# Fitting a minibinder to a helical face of Small RNA degrading nuclease 1

The site on the RNA recognition motif of Small RNA degrading nuclease 1 poses a mixed chemical problem. Its helices expose nonpolar side chains among acidic and basic ones. Covering nonpolar surface is generally favorable, but burying a charge without a partner is costly, so a binder must match both shape and polarity.

The target sequence is: MRIISQGGKCDYPYESSTLFIDYMDGCVIKIVPSTGGCKGTKIATYSTEEKAIKAMEMLRERHTDNVFCREDIQYRAEIMLDDGLDIVREMMMKCEYFQFPKDDEVKV

The starting minibinder, 87 residues long, is: MSKEERLKEYAKELIKEVLRKEGFDVESNPGDQEFSYEGKPLYDSFDVIVNIGGEEIPFYVHIGEYYVFILMKHKNKLKIYKFKNKQ

Here is the predicted structure of the unmutated complex.
Amino acid sequence: MRIISQGGKCDYPYESSTLFIDYMDGCVIKIVPSTGGCKGTKIATYSTEEKAIKAMEMLRERHTDNVFCREDIQYRAEIMLDDGLDIVREMMMKCEYFQFPKDDEVKV
Amino acid sequence: MSKEERLKEYAKELIKEVLRKEGFDVESNPGDQEFSYEGKPLYDSFDVIVNIGGEEIPFYVHIGEYYVFILMKHKNKLKIYKFKNKQ
């Protein structure tokens, strides 16, 4: 699954990255790619810590969808209908990435 | 009521919502609707066959922690639905 920064300018692999809320500023979400040895990079900023926490929940929810789509829905679609994968593929592709929402798109 | 029975009732309510979205009349003749559950409760998943309006409609329901996914096979077409899990 791919993670897109709030501004849309950066793209990261979810499965090999560490994401966290900055302990110095609870409104900031940072990412550390496992291959870079880099300091955390700011990927999103929100007006409140509660919104940052909610955005992290939305990310976890999208990842759950991605895992289920890859491991179960594809298999079940093929069993139910011979070309079932082709029919559901477009919806399943929407689960392959997550862009951090804008501040006004997060509701707490 | 057992967890399996609660999940089956929840699956039934969501399948009815899918049937409404697909243009079926689920309200007028509830006695003419039959829900047959098959499958294993592994990860709270059910194969459900619904007989409604003279049609036999297969569903697959997966009740995940955050979302419920429903596959419907009707008229040789497959559709997928996603609902938030409110359980």
């Amino acid at each position: 699954m791919r993670i897109i920064s709030q501004g849309g300018k950066c793209d990261y692999p979810y499965e090999s990255s560490t994401l966290f809320i900055d302990y110095m500023d609870g409104c900031v979400i940072k990412i550390v790619p496992s291959t870079g040895g880099c300091k955390g990079t700011k990927i999103a900023t929100y007006s409140t810590e509660e919104k940052a926490i909610k955005a992290m929940e939305m990310l976890r929810e999208r990842h759950t969808d991605n895992v289920f789509c890859r491991e179960d829905i594809q298999y079940r679609a093929e069993i139910m209908l011979d070309d079932g994968l082709d029919i559901v593929r477009e919806m399943m592709m929407k689960c392959e990435y997550f862009q951090f929402p804008k501040d006004d798109e997060v509701k707490v | 009521m057992s967890k399996e029975e609660r999940l089956k009732e929840y699956a039934k309510e969501l399948i009815k919502e899918v049937l409404r979205k697909e243009g079926f009349d689920v309200e007028s003749n509830p006695g003419d609707q039959e829900f047959s559950y098959e499958g294993k409760p592994l990860y709270d998943s059910f194969d459900v066959i619904v007989n409604i309006g003279g049609e036999e409609i297969p569903f697959y329901v997966h009740i995940g922690e955050y979302y419920v996914f429903i596959l419907m096979k009707h008229k040789n077409k497959l559709k997928i639905y996603k609902f938030k899990n409110k359980q």

All structures and effects on binding described here are computed, and none has been tested experimentally. Each candidate is made from the current lead, the best design so far, and compared with it. Substitutions are always in the binder, and target residues are labeled as such. The first lead is the starting design, which the modeling cannot place reliably on the target.

## Candidate 1: L71V

L71V is expected to hurt binding. Valine shortens a nonpolar side chain in the binder's fourth strand. Neither version has a dependable binding position, so no lost contact can be blamed, and L71 stays.

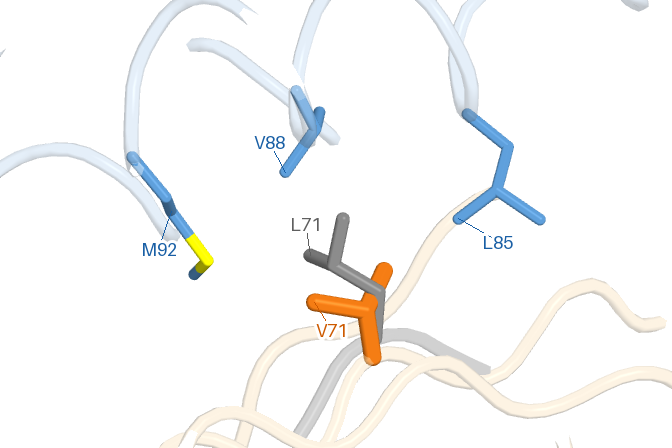
L71V beside target L85, V88 and M92, with the old side chain gray, the new one orange and target residues blue. In every panel, a dashed line is a polar contact in that particular model; a bond that most other predictions lack is treated as absent in the text.

## Candidate 2: L78T

The prediction for L78T is that it hurts. Threonine makes this fifth-strand position smaller and more polar, but with the complex still unsettled, contacts offer no explanation.

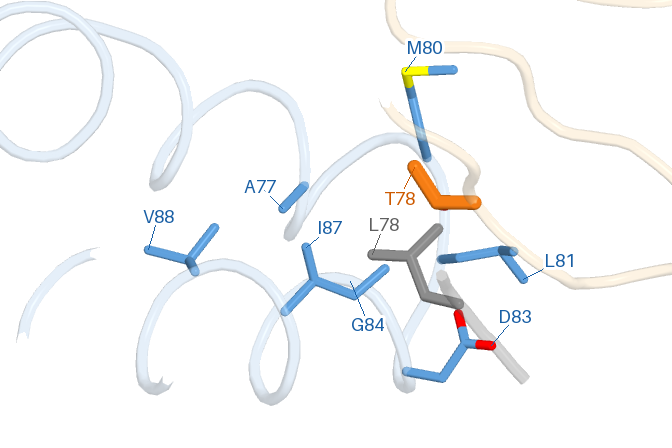
L78T near target A77, M80, L81 and I87.

## Candidate 3: Y66M/L71Y

Together, Y66M/L71Y are expected to hurt. The pair removes an aromatic ring from a loop and adds one to the fourth strand. No reliable arrangement emerges, and their effects cannot be separated.

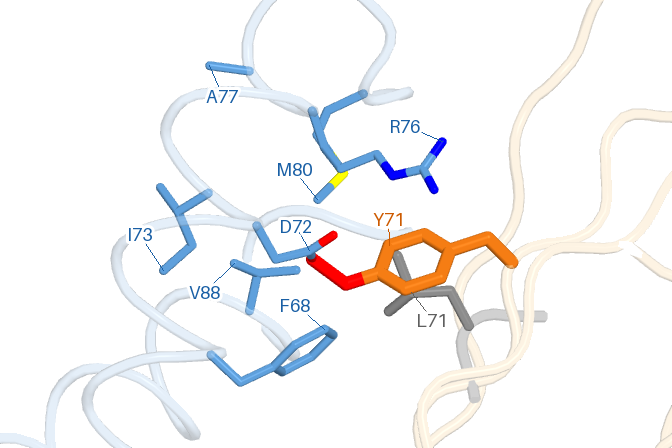
L71Y among target I73, R76, A77 and M80.

## Candidate 4: Y60K

Y60K is also expected to hurt. A flexible, positive side chain replaces a ring in the third strand. The binder's placement remains uncertain, leaving the cause open.

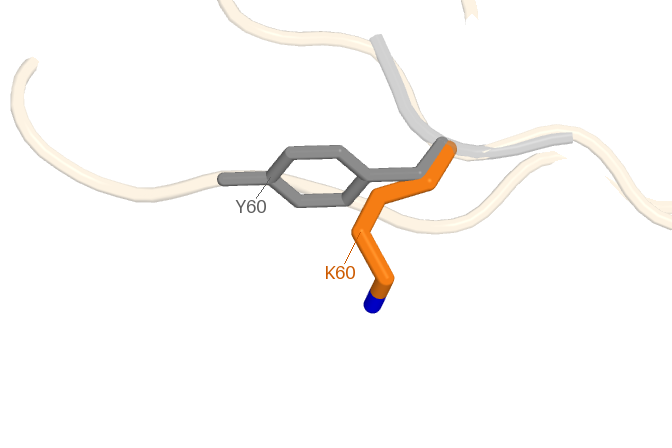
Y60K, with no target residue close enough to draw.

## Candidate 5: K82T

With K82T, the expected effect is to hurt binding. Threonine gives up lysine's reach and charge in the fifth strand, though there are no trustworthy contacts to show whether either matters.

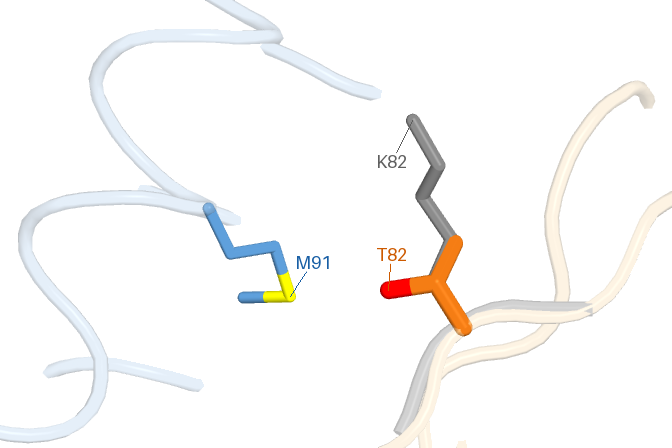
K82T beside target M91.

## Candidate 6: L71W

L71W is predicted to hurt. Like valine and tyrosine at this position, the bulky indole fails to settle the complex. The starting design remains the current lead.

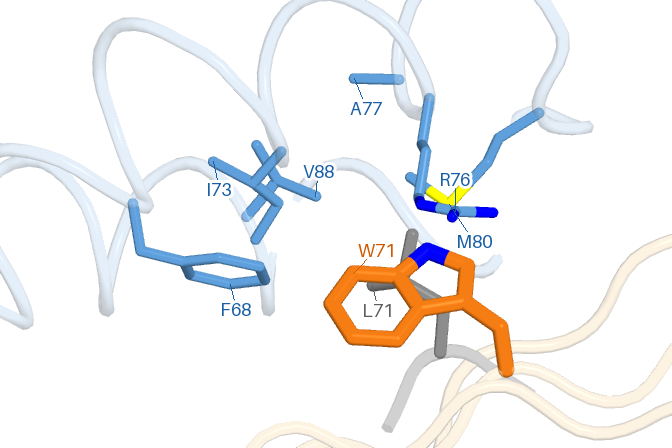
L71W among target F68, I73, R76 and M80.

## Candidate 7: L42R/N76L

L42R/N76L is expected to help greatly. The binder now takes a well-defined position, with both substitutions in loops. R42 lies against target F68, while L76 only grazes target L81.

Arginine's long chain and flat, charged tip can both associate with an aromatic ring, which may suit target F68. The substitutions arrive together, however, so neither earns the credit alone. Both are carried into the new lead.

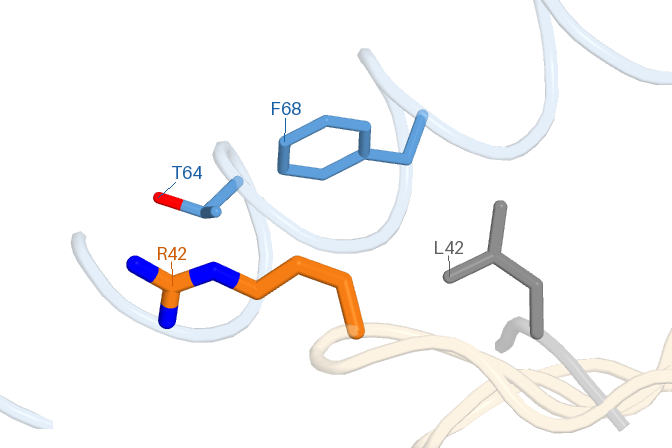
L42R beside target T64 and F68.

## Candidate 8: K82E

K82E is expected to hurt badly. In the current lead, K82 forms a hydrogen bond with the backbone of target C95. With glutamate, the whole binder loses its defined placement. A carboxylate cannot replace lysine as a hydrogen-bond donor, and the reversed charge may add to the problem. K82 is kept.

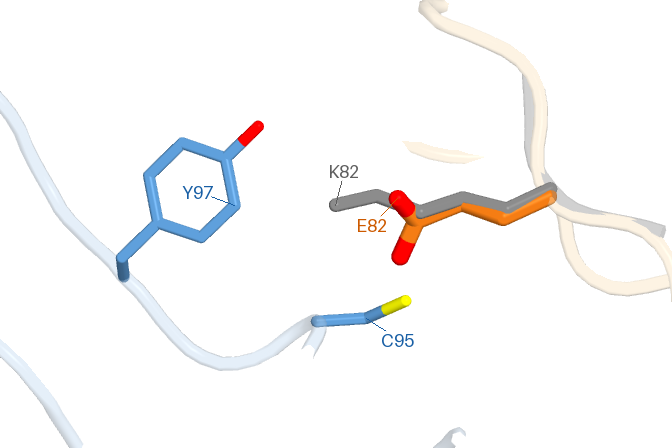
K82E near target C95 and Y97.

## Candidate 9: N51D/F69M

The pair N51D/F69M is predicted to hurt, and is not kept. Position 51, in the second strand, has no consistent target contact before or after. In the fourth strand, F69 rests on target C69, I73 and M92, whereas M69 meets target I73 and M91.

Flexible methionine may fill this nonpolar patch less well than a ring does, although an indirect effect of N51D cannot be excluded.

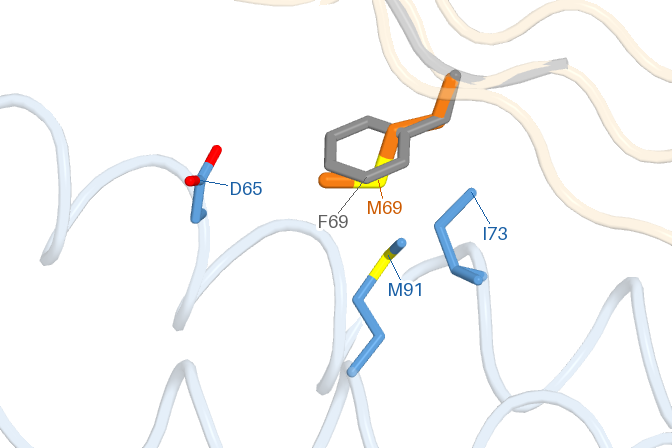
F69M near target D65, I73 and M91.

## Candidate 10: D47Q/H62V

D47Q/H62V is expected to hurt severely, and the complex becomes uncertain. D47, in the second strand, only brushes target R76. H62, in the third, fits against target C69, D72 and I73 and hydrogen-bonds to that aspartate.

Valine's side chain cannot make this bond, which is a plausible cause, but D47Q may contribute too.

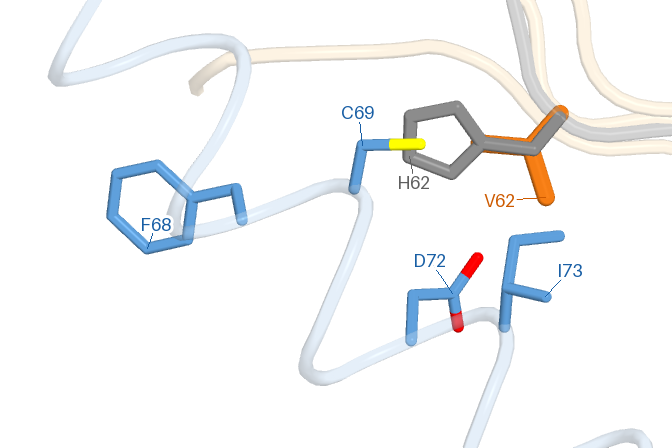
H62V near target F68, C69, D72 and I73.

## Candidate 11: E38S/F69L

Combining E38S/F69L is expected to hurt a great deal. In the current lead, first-strand E38 forms a salt bridge with target R76, and F69 covers its nonpolar patch. Serine removes the charge and leucine removes the ring. Either loss, or both, could explain why the binder no longer settles in place.

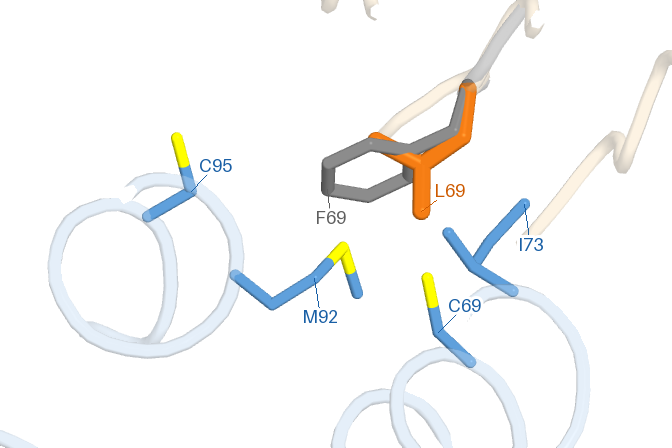
F69L near target C69, I73, M92 and C95.

## Candidate 12: Y66N/L76N

The modeling suggests that Y66N/L76N hurts substantially. Y66 leans on target R62, and its backbone hydrogen-bonds to target D65. L76 has only its slight contact with target L81.

With both loop positions as asparagine, no dependable complex remains. Nonpolar surface in these loops may matter, but because Y66 also changes, this reversal of N76L does not isolate the value of L76.

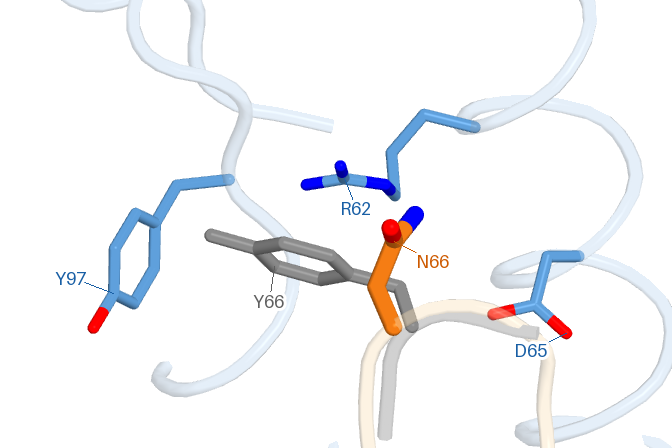
Y66N near target R62, D65 and Y97.

## Candidate 13: F69A

F69A is expected to hurt sharply. Alanine removes the ring that covers target C69, I73 and M92, and the binder's position becomes unreliable. This single substitution shows the position's importance in the model. Together with the methionine and leucine candidates, it suggests that the patch prefers a large, flat side chain.

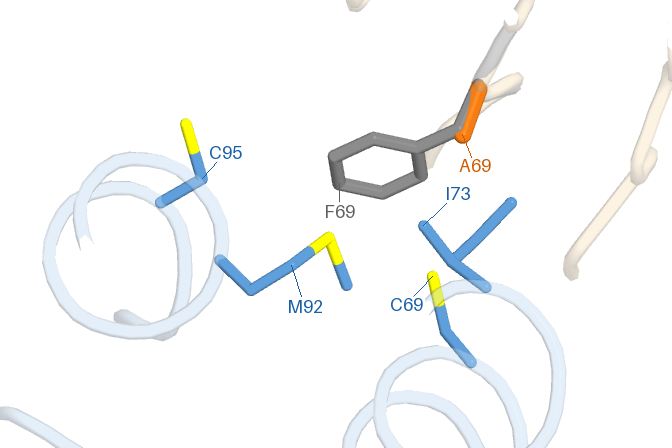
F69A near target C69, I73, M92 and C95.

## Candidate 14: L78S

By prediction, L78S hurts considerably. L78 nestles against target A77, M80, G84 and I87, where the small alanine and glycine leave room for a protruding side chain. Serine gives no well-defined complex, probably because it is too short and polar to cover that surface. Threonine's earlier result fits this reading.

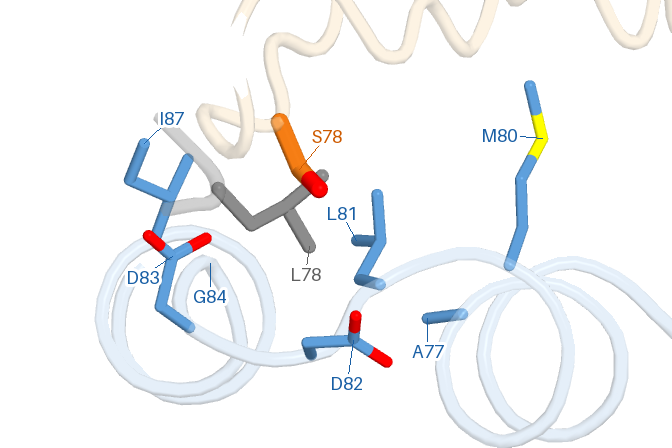
L78S near target A77, M80, G84 and I87.

## Candidate 15: K82W

K82W is expected to hurt heavily. The hydrogen bond from K82 to the backbone of target C95 gives way to an unresolved complex. Tryptophan can donate a hydrogen bond, but its large, rigid rings may not fit here. The current lead still carries only L42R/N76L.

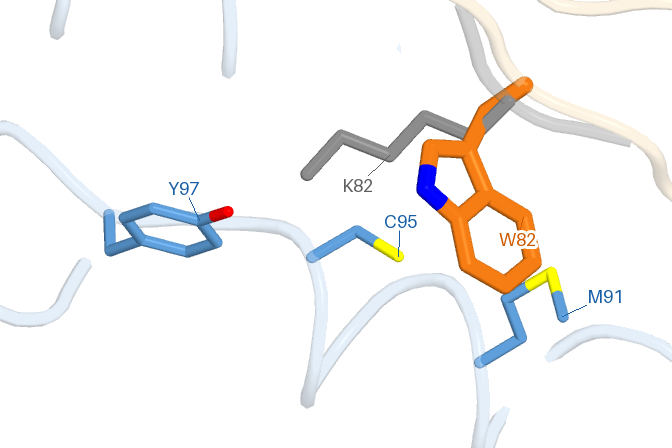
K82W near target M91, C95 and Y97.

## Candidate 16: Y67H

Y67H is expected to help. In the fourth strand, Y67 makes only glancing contact with target D65, N66 and Y97. H67 sits against target D65 and hydrogen-bonds to it, so the smaller ring seems to place a donor at a better distance.

Elsewhere, L78 gains contact with target L81, and K82 with target M91, suggesting a wider adjustment of the fit. Y67H joins the lead.

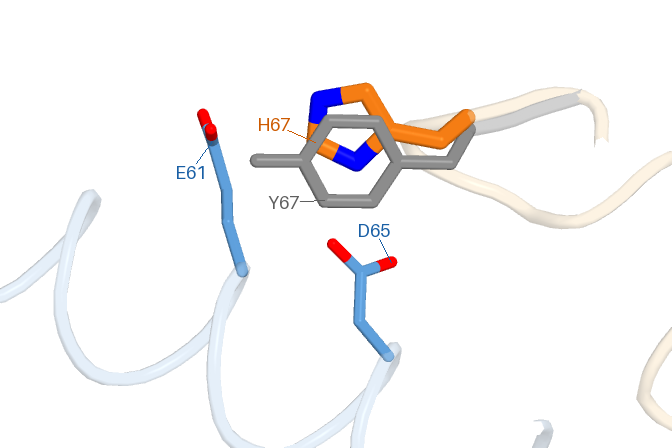
Y67H beside target E61 and D65.

## Candidate 17: K82H

For K82H, the prediction is that it helps. In the current lead, K82 now forms a salt bridge with target D65 and lies against target M91. H82 keeps the methionine contact and engages the aspartate through a hydrogen bond.

Histidine may suit this mixed spot because it donates a bond from a compact ring with less flexibility to lose than lysine. By comparison, threonine is short, glutamate acidic and tryptophan bulky, though those were tried in earlier leads. K82H is carried forward.

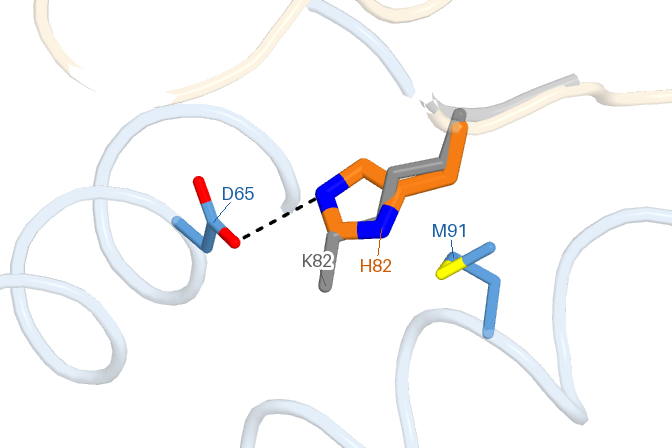
K82H beside target D65 and M91.

## Candidate 18: D47M

D47M is expected to hurt greatly. D47 has only marginal contact with target R76, yet methionine leaves the binder without a reliable position. The contacts do not explain so large an effect. Longer-range attraction to the arginine, or a role in the binder's own structure, is possible. D47 stays.

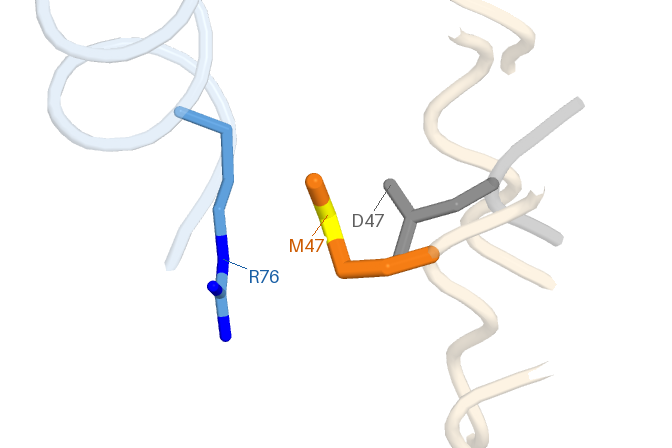
D47M beside target R76.

## The best design overall

Candidate 17 combines L42R/N76L/Y67H/K82H. It is predicted to bind far better than the starting design, with a confidently modeled interface.

Its sequence is: MSKEERLKEYAKELIKEVLRKEGFDVESNPGDQEFSYEGKPRYDSFDVIVNIGGEEIPFYVHIGEYHVFILMKHKLKLKIYHFKNKQ

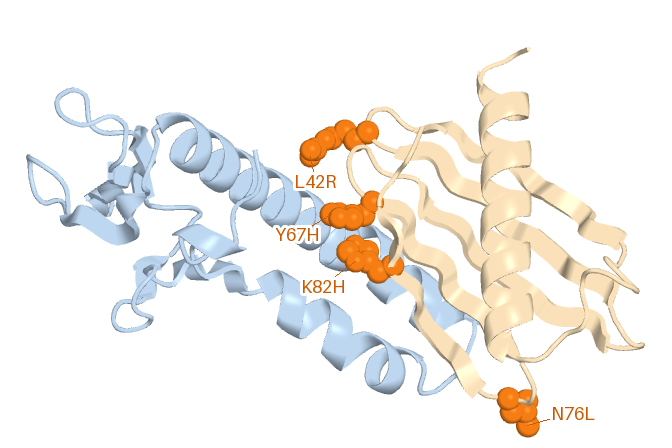
The final complex, with the target pale blue, the binder pale orange and the side chains that differ from the start as orange spheres.

## What this target wants from a binder

The predictions favor substantial nonpolar side chains on the binder's fourth and fifth strands. F69 covers target C69, I73 and M91, and L71 meets target I73, R76, A77 and M80. L78 fills the surface around target G84, while I80 reaches target V88 and M91. Keep the ring at 69 and the leucines at 71 and 78, and avoid small or polar replacements.

At the target's aspartates, the models favor rings that donate hydrogen bonds. H67 and H82 engage target D65, while Y43, Y60 and H62 engage target D72. Avoid acidic, very short or very bulky side chains at binder position 82.

Around this core, the favored design keeps R42 against target F68, Y66 against target E61 and T64, and K73 bonded to the backbone of target M80. L76 is worth retaining with R42, since their contributions remain unseparated. Near target R76, the predictions favor the acids E38 and D47. Binder K40 puts a like charge close to that arginine, an untested possible drawback. Finally, avoid treating a residue as dispensable because it makes little contact: replacing D47 with methionine is enough to unsettle the modeled complex.